# Swapping residues in a minibinder for a CUB-like domain protein

The target is a CUB-like domain-containing protein from *Caenorhabditis*, possibly just one domain of it.

Target sequence: MYELNTKMNRFLFLLLASCVLGTSGYRCTNGTQVINPPSDLSKPTFFPSSWNGEDPVPYIEHESPGCFLNVNVPSGYYANVTMFMRLDSSGNYVYYPNRKIFMLQNDDHHPFIFTNPYFKVSVSAANHTGPGTSEFAFKIIWTKFPDVKKNVIDIYKGKPPVAVVPNEDLTTFRGDPSSMMSLIGFSLEDPSMNHLLRQTALFGGDSFNSDYIGTLDQVVKSKQILTTYGNMISVYTFGLNSQINYPLFMGQNFQDARVYNTYEGINIPSTGNHNVYMNGVFGNHLTVTDYNGPEIIKEFITFPSTGTISVYENSISNTTCIATLTSSNYQQQLPLEVKGNMKFYSLIGNGFYEMVLTRDVSRAGRL

The binder has 68 residues and two helices.

Starting sequence: MRLERILFHLAIDLKKEVKILKFHIDELAFADQDKEDREHNLDEIEKYMERIKLLIKAMQKTVKEIRQ

The predicted pose of the binder on its target:
Amino acid sequence: MYELNTKMNRFLFLLLASCVLGTSGYRCTNGTQVINPPSDLSKPTFFPSSWNGEDPVPYIEHESPGCFLNVNVPSGYYANVTMFMRLDSSGNYVYYPNRKIFMLQNDDHHPFIFTNPYFKVSVSAANHTGPGTSEFAFKIIWTKFPDVKKNVIDIYKGKPPVAVVPNEDLTTFRGDPSSMMSLIGFSLEDPSMNHLLRQTALFGGDSFNSDYIGTLDQVVKSKQILTTYGNMISVYTFGLNSQINYPLFMGQNFQDARVYNTYEGINIPSTGNHNVYMNGVFGNHLTVTDYNGPEIIKEFITFPSTGTISVYENSISNTTCIATLTSSNYQQQLPLEVKGNMKFYSLIGNGFYEMVLTRDVSRAGRL
Amino acid sequence: MRLERILFHLAIDLKKEVKILKFHIDELAFADQDKEDREHNLDEIEKYMERIKLLIKAMQKTVKEIRQ
């Protein structure tokens, strides 16, 4: 009698404990929740705080409000953040200190880098709740900025732009004291790897303590130049030099960069034909390629009469211009070999232009 | 010249610009914002409205050219 009742109670306790351990649901708080760094920055931070960082990923419970988080990042550190998200709702974002957003995607486990002073998270209430339908969690690894060599590149008015390969330094572009500095980013040769551009930090000054002004991912996606009111932009690439051996960013004095309404930096793949789009809808447009070797303009799929394309080698000047293309004369100038370590395709005017580039010079002259 | 390709790419760009505009409007209307956040959203709304206007004008011109 007693043994049977004891076995039943122990079985019932194990069943209840198993049910409790099987739940991974949580509720977000109403309004904005502030998350502060731990006193011991060697330890990771988890959201929700009850999560241990292991499977299963927690899910937002039924009737939970949306999650609105303000996460403080201490000076001298950055947050290396991995998101674990599978939500059926839309409108899920992270916010950088420069007020730019990233629209969160399901199953995107690529890290984010957030610097001082903060980042924000906004997750809408899920339409359906449970494992696989309202999963949301993240892990923060707090990392101190390393002591690095400072590499200052002076770019005064009238000087050519300077493209830079990822490295281990803090690279600072410095202009005249009264000048603003500008920067563009380059997309990768393989665009499916463009998430690596999130592994960057840009500062309006000469140190990690200067104002945060964005990522190369933000610059590339915007098709705009990045500027600051000061004369300096600094760039740090978090370990990208182990994977990337071609330029990802280019500095220029803002006085020399202001002639264009839009900018695009592109790394052309080594094989095949590649369609390059120059959108002049917003005004003058500059496309820059940074392959150190010849590339060929094979053809234009579209060339409206509303604009002119000038082609430059290494810098933009009267002495580096190798061709000026118009709707009436471009066909007789193709195929066009463009040499140098950087190529500049300058659209003055309007319209949408589509050109075909190749790095395969052994097939030059074939269309 | 393939004018239809121009219209196709302009439509892709328009879709992206409208998505960003809607985000900033939603933030202005529903988010808990301080004054600086609010001014930033208003600035972005004006910027993307102007960008969308330019894209629509370019698409209208392209449609006219296709008809000719």
């Amino acid at each position: 009698m007693y043994e049977l009742n004891t076995k039943m109670n122990r079985f019932l306790f194990l069943l209840l404990a198993s049910c409790v351990l099987g739940t991974s649901g949580y509720r977000c708080t109403n309004g904005t929740q502030v998350i502060n760094p731990p006193s011991d920055l060697s330890k990771p931070t988890f959201f929700p705080s009850s999560w241990n960082g292991e499977d299963p990923v927690p899910y937002i419970e039924h009737e939970s409000p949306g999650c609105f988080l303000n996460v403080n990042v201490p000076s001298g550190y950055y947050a290396n953040v991995t998101m674990f998200m599978r939500l059926d709702s839309s409108g899920n974002y992270v916010y950088y200190p420069n007020r730019k957003i990233f629209m969160l995607q399901n199953d995107d486990h690529h890290p984010f880098i957030f610097t001082n002073p903060y980042f924000k998270v906004s997750v809408s209430a899920a339409n359906h709740t449970g494992p696989g339908t309202s999963e949301f969690a993240f892990k923060i690894i707090w990392t101190k900025f390393p002591d690095v060599k400072k590499n200052v590149i002076d770019i005064y008015k009238g000087k050519p732009p300077v493209a830079v390969v990822p490295n281990e330094d803090l690279t600072t572009f410095r202009g005249d004291p009264s000048s603003m500095m500008s920067l563009i980013g380059f997309s990768l040769e393989d665009p499916s790897m463009n998430h690596l551009l999130r592994q960057t930090a840009l500062f309006g000054g000469d140190s990690f303590n200067s104002d945060y002004i964005g990522t190369l991912d933000q610059v590339v996606k915007s098709k705009q130049i990045l500027t600051t009111y000061g004369n300096m932009i600094s760039v740090y690439t978090f370990g990208l030099n182990s994977q990337i051996n071609y330029p990802l960013f280019m500095g220029q004095n803002f006085q020399d960069a202001r002639v264009y309404n839009t900018y695009e930096g592109i790394n052309i793949p080594s094989t095949g034909n590649h369609n390059v789009y120059m959108n002049g809808v917003f005004g003058n447009h500059l496309t820059v390629t940074d392959y150190n070797g010849p590339e060929i303009i094979k053809e234009f799929i579209t060339f409206p009469s509303t604009g002119t394309i000038s082609v430059y080698e290494n810098s933009i000047s009267n002495t580096t211009c190798i061709a000026t293309l118009t709707s009436s004369n471009y066909q007789q100038q193709l195929p066009l070999e463009v040499k140098g370590n950087m190529k500049f395709y300058s659209l003055i005017g309007n319209g949408f232009y589509e050109m075909v580039l190749t790095r395969d010079v052994s097939r030059a002259g074939r269309l | 010249m393939r004018l239809e390709r121009i219209l196709f790419h302009l439509a892709i760009d328009l879709k992206k610009e409208v998505k960003i505009l809607k985000f900033h409007i939603d933030e202005l209307a529903f988010a808990d914002q301080d004054k600086e956040d609010r001014e930033h959203n208003l600035d972005e709304i004006e910027k993307y409205m102007e960008r969308i206007k330019l894209l629509i004008k370019a698409m209208q011109k392209t449609v006219k050219e296709i008809r000719q």

The target site lies mostly on strands. It includes aromatic Y93 and Y95, basic R99, K100 and K120, and nonpolar I101, V281, F282 and F352.

All structures and binding changes here are computed predictions, unconfirmed by measurement. Every swap is in the binder and is made on the parent sequence, meaning the best design so far.

## R51T

Q: Binder R51, in helix 2, rests against target F282. Does R51T leave affinity intact?

A: No, predicted affinity drops sharply. The design has no reliable docking position. Short, branched threonine may cover F282 poorly and suit the helix less well.

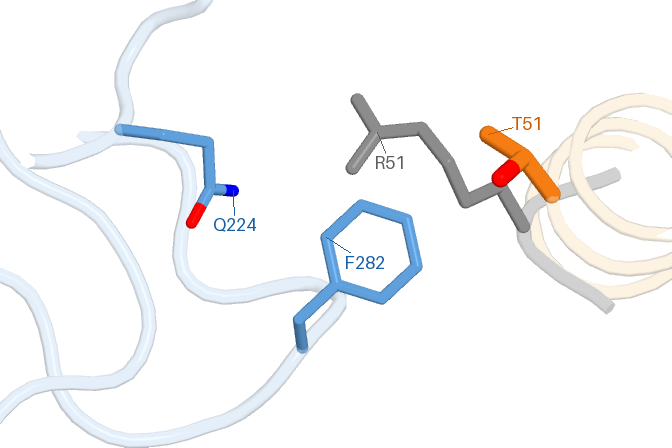
R51T near target Q224 and F282, with the old side chain gray, the new one orange and target residues blue. The close-ups each come from a single predicted structure, whose polar contacts are dashed; some don't hold up in repeat predictions, and the text doesn't count them.

## R51E

Q: R51E puts an acid in place of the same arginine beside target F282. Is this a stronger binder, a weaker binder or no change?

A: A weaker binder, by prediction. Its placement is uncertain. Glutamate is longer and more helix-friendly than threonine, which may explain the smaller penalty.

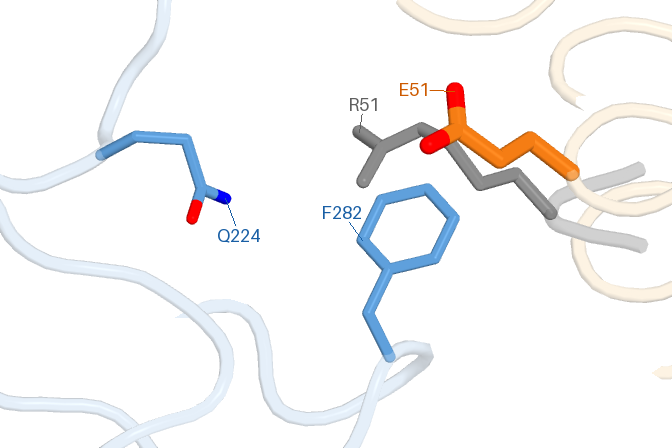
R51E with target Q224 and F282.

## F23H/D34S/K47E/Q68S

Q: Binder F23, in helix 1, touches target Y93, Y95 and I101, while binder K47, in helix 2, sits near like-charged target K100. Binder loop residues D34 and Q68 have no steady partners. Is the effect of F23H/D34S/K47E/Q68S positive, negative or null?

A: Negative for predicted affinity. H23 meets target I101 and M103, E47 only grazes target Q224, and binder L54 leaves target F282. Lost packing may outweigh any relief of charge repulsion.

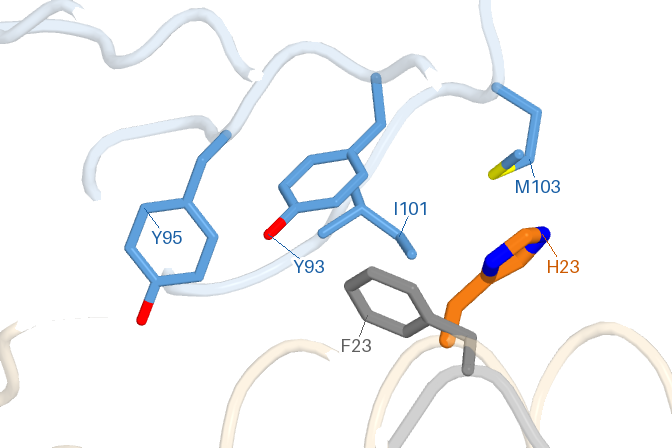
F23H with target Y93, Y95, I101 and M103.

## R5K/H9W/D37R/L55T

Q: Binder R5 forms a salt bridge with target E354, as binder D37 does with target R99 and K120. Binder H9 touches target Y277 and F352, and binder L55 touches target V281 and F282. Should R5K/H9W/D37R/L55T bind worse than the parent sequence?

A: Yes, it is expected to bind far worse. No trustworthy complex emerges. D37R plausibly repels its former basic partners, though no swap can be blamed alone.

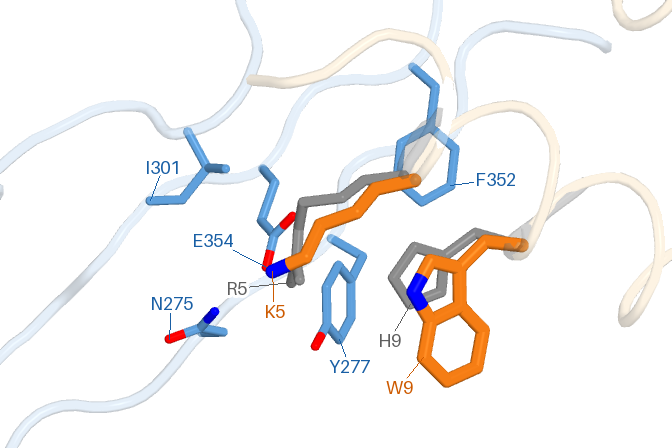
R5K/H9W laid onto the parent's pose, near target Y277, F352 and E354.

## R51P

Q: What happens to binding if R51P replaces the arginine lying against target F282?

A: Predicted binding gets much weaker. The binder cannot be placed with confidence. Proline lacks a backbone amide hydrogen and probably disrupts helix 2.

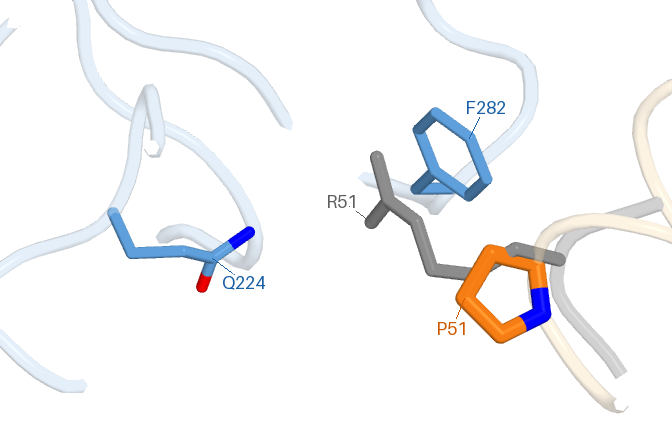
R51P with target Q224 and F282.

## M1V/L10F/E36A/L54Y

Q: Binder M1 touches target T302, F303 and P304, and binder L10 brushes target N279, V281 and F352. In helix 2, E36 pairs with target R99, and L54 meets target F282. Does M1V/L10F/E36A/L54Y leave affinity intact?

A: No, computed affinity falls steeply. The new contacts are unresolved. A deleted salt bridge and crowding by larger rings are both possible causes.

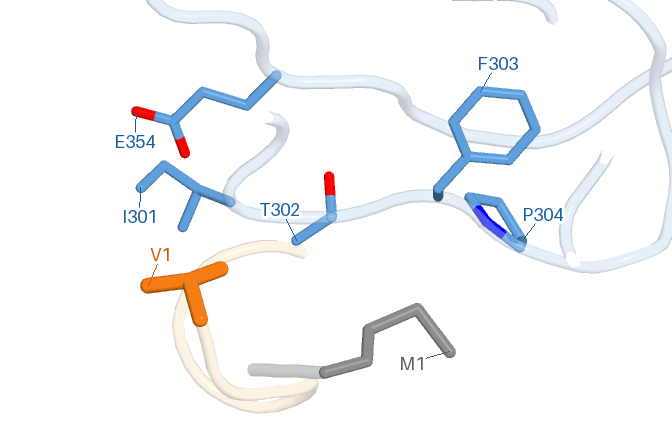
M1V laid onto the parent's pose, near target T302, F303 and P304.

## H9M

Q: Binder H9, in helix 1, lies against target Y277 and F352. Does H9M give a stronger binder, a weaker binder or no change?

A: A weaker binder is predicted. There is no dependable pose, but the two target aromatics may prefer a compact ring to a flexible chain.

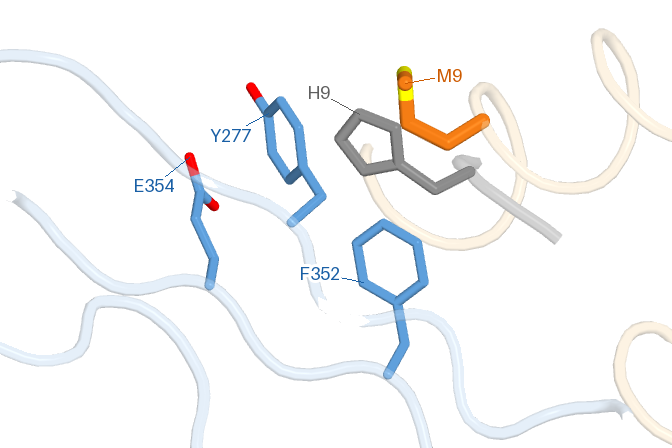
H9M with target Y277, F352 and E354.

## F23G

Q: F23G removes the binder ring touching target Y93, Y95 and I101. Is its effect positive, negative or null?

A: Positive for predicted affinity, so this becomes the parent sequence. G23 hardly reaches the target, and binder K19 leaves target M103. However, binder H24 now meets target I101, and binder E27 gains hydrogen bonds to target Y93. Removing bulk may let these neighbours settle closer.

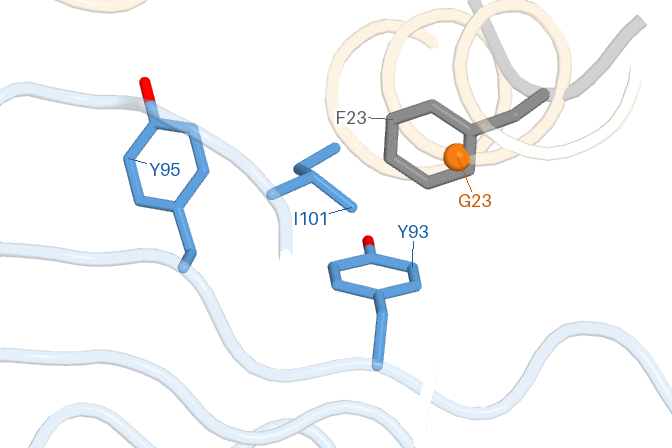
F23G with target Y93, Y95 and I101.

## K15L/H24Y/Q33T/D37E

Q: Binder K15 and Q33 lack steady contacts, and binder H24 touches target I101. Binder D37 pairs with target R99 and K120 and hydrogen-bonds to target Y118. Should K15L/H24Y/Q33T/D37E bind worse than the parent sequence?

A: No, it is predicted to bind better, and all four swaps carry forward. Y24 lies against target Y95 and I101 and hydrogen-bonds to the target backbone at R99 and I101. E37 keeps its partners, though it now packs against target R99 instead of forming a salt bridge. T33 skims target K120, L15 stays free, and binder K19 and N41 engage target M103 and Y95, respectively. Tyrosine's reach may help, but its contribution is not isolated.

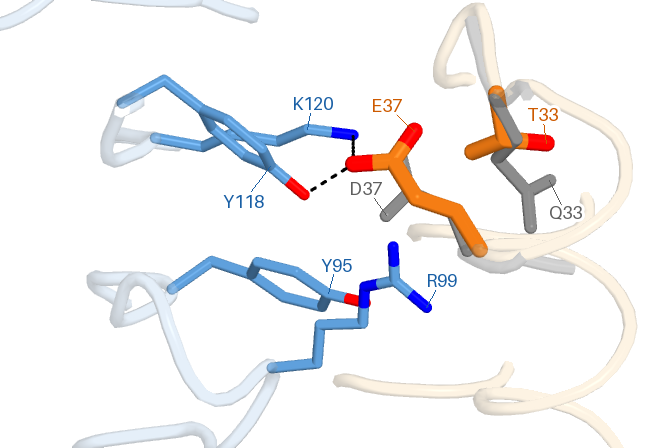
D37E/Q33T with target R99, Y118 and K120.

## E27I/N41L/R51Y/L54R

Q: Binder E27 bonds to target Y93 and K120, binder N41 hydrogen-bonds to target Y95, and binder R51 and L54 touch target F282. What happens with E27I/N41L/R51Y/L54R?

A: Modelled binding gets weaker. Y51 and R54 still reach target F282. I27 touches target Y95, which L41 only brushes, and binder Y24 loses its bonds to the target backbone. Dismantling this polar network is the likely cost.

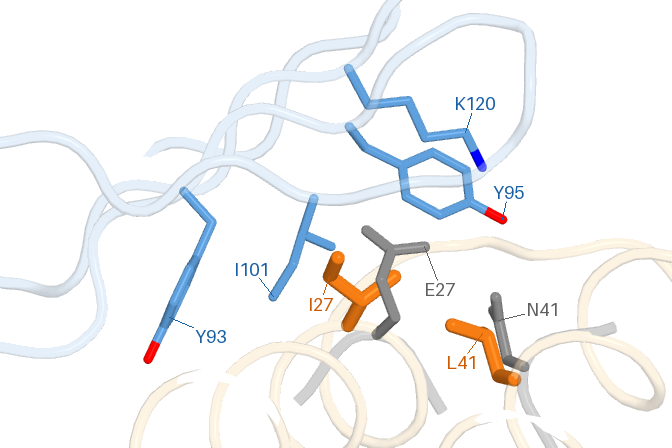
E27I/N41L with target Y93, Y95, I101 and K120.

## H9V/K19A/I20W/R51V

Q: Binder H9 touches target Y277 and F352, and binder K19 and R51 meet target M103 and F282, respectively. Binder I20 grazes target I101 and M103. Does H9V/K19A/I20W/R51V leave affinity intact?

A: No, predicted affinity drops greatly. W20 adds packing and a hydrogen bond at target I101, and A19 and V51 keep their partners. However, V9 loses target Y277, binder D13 loses target N279, and binder A58 loses target V281. The valines may loosen this end of the interface.

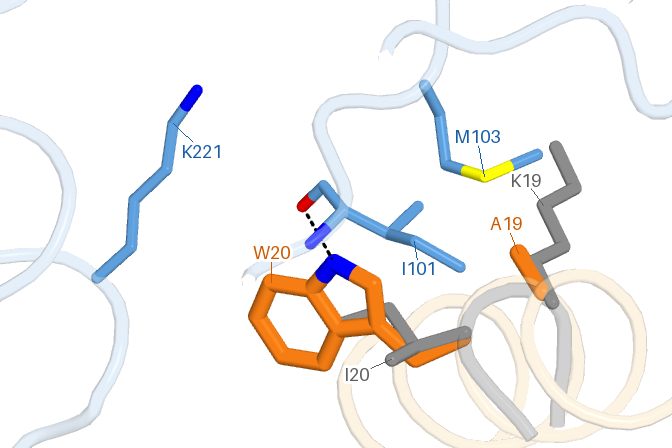
I20W/K19A with target I101, M103 and K221.

## I6L/D13G/Y24H/R51K

Q: Binder I6 and R51 touch target F352 and F282, respectively. Binder D13 hydrogen-bonds to target N279, and binder Y24 to the target backbone. Is I6L/D13G/Y24H/R51K stronger, weaker or unchanged?

A: Much weaker, by prediction. L6 keeps target F352, but G13 has no steady partner, H24 lacks the backbone bonds, and K51 scarcely reaches target F282. Binder H9 also leaves target Y277. These losses probably add up.

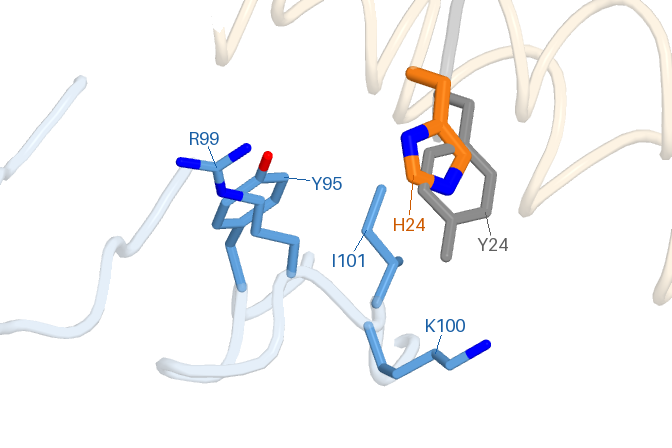
Y24H with target Y95, R99, K100 and I101.

## E27D

Q: Binder E27, in helix 1, contacts target Y93, Y95 and K120. Is the effect of E27D positive, negative or null?

A: Roughly null for computed affinity, so the parent sequence stays. D27 keeps all three partners, suggesting that either acid can serve here.

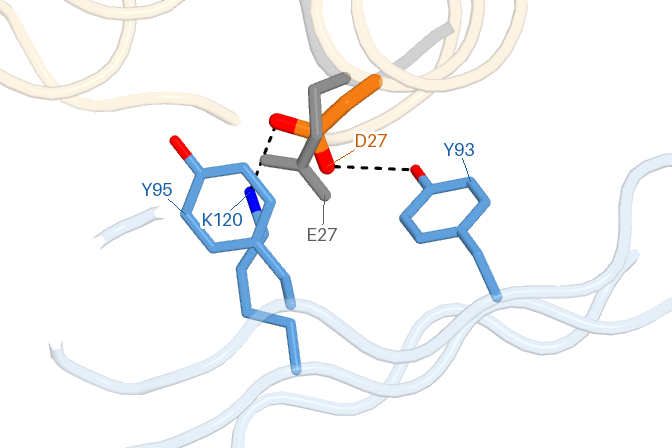
E27D with target Y93, Y95 and K120.

## D13M/H40N/K47F/K57N

Q: Binder D13, H40 and K47 hydrogen-bond to target N279, the R99 backbone and Q224, respectively. K47 also lies near target K100, while binder K57 has no steady contact. Should D13M/H40N/K47F/K57N bind worse than the parent sequence?

A: No, it is expected to bind better, and the swaps are kept. M13 rests on target N279 and F282, F47 lies against target Q224, N40 preserves the backbone bond, and N57 stays free. Added packing and reduced repulsion from target K100 may both contribute.

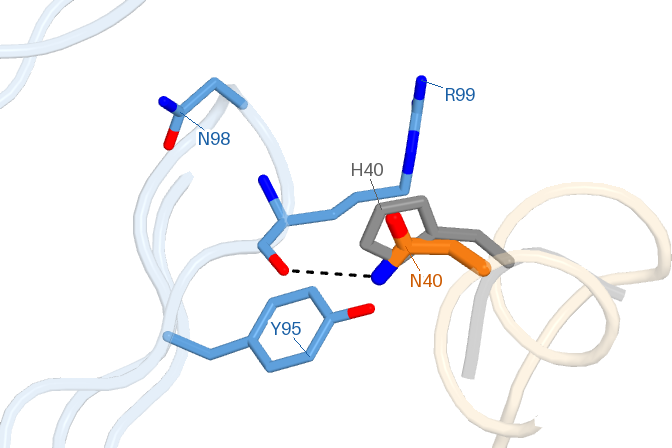
H40N with target Y95, N98 and R99.

## D13M/K15L/F23G/H24Y/Q33T/D37E/H40N/K47F/K57N

This combination is the best design overall, predicted to bind far better than the start.

Final sequence: MRLERILFHLAIMLLKEVKILKGYIDELAFADTDKEERENNLDEIEFYMERIKLLINAMQKTVKEIRQ

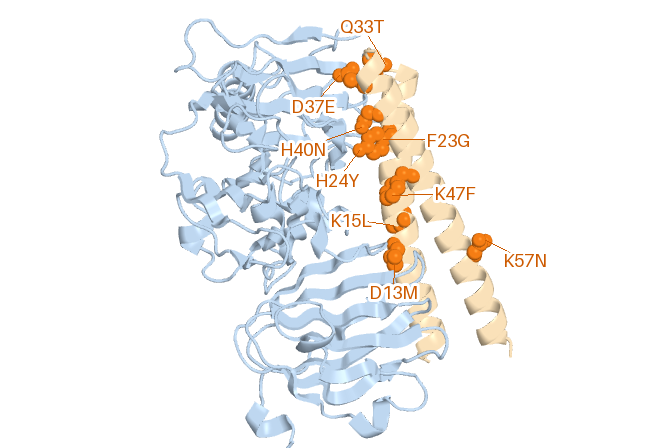
The final complex, with the target pale blue, the binder pale orange and changed side chains as orange spheres.

## What this target wants

Around target Y93, Y95 and I101, the predictions favor glycine over phenylalanine at binder position 23 and either acid at 27. The best design also has binder Y24, N40 and N41 for hydrogen bonds, and binder E36, E37 and E44 facing target R99, K120 and K100, respectively.

Against target Y277 and F352, the predictions favor keeping binder H9. At target F282 they favor binder R51, accompanied by nonpolar M13, L54 and L55. Support for binder M13, Y24, E37, N40 and F47 comes only from grouped swaps.

The predictions disfavor threonine, glutamate or proline at binder position 51, methionine at 9, and combinations that remove or reverse the acids at 27, 36 or 37.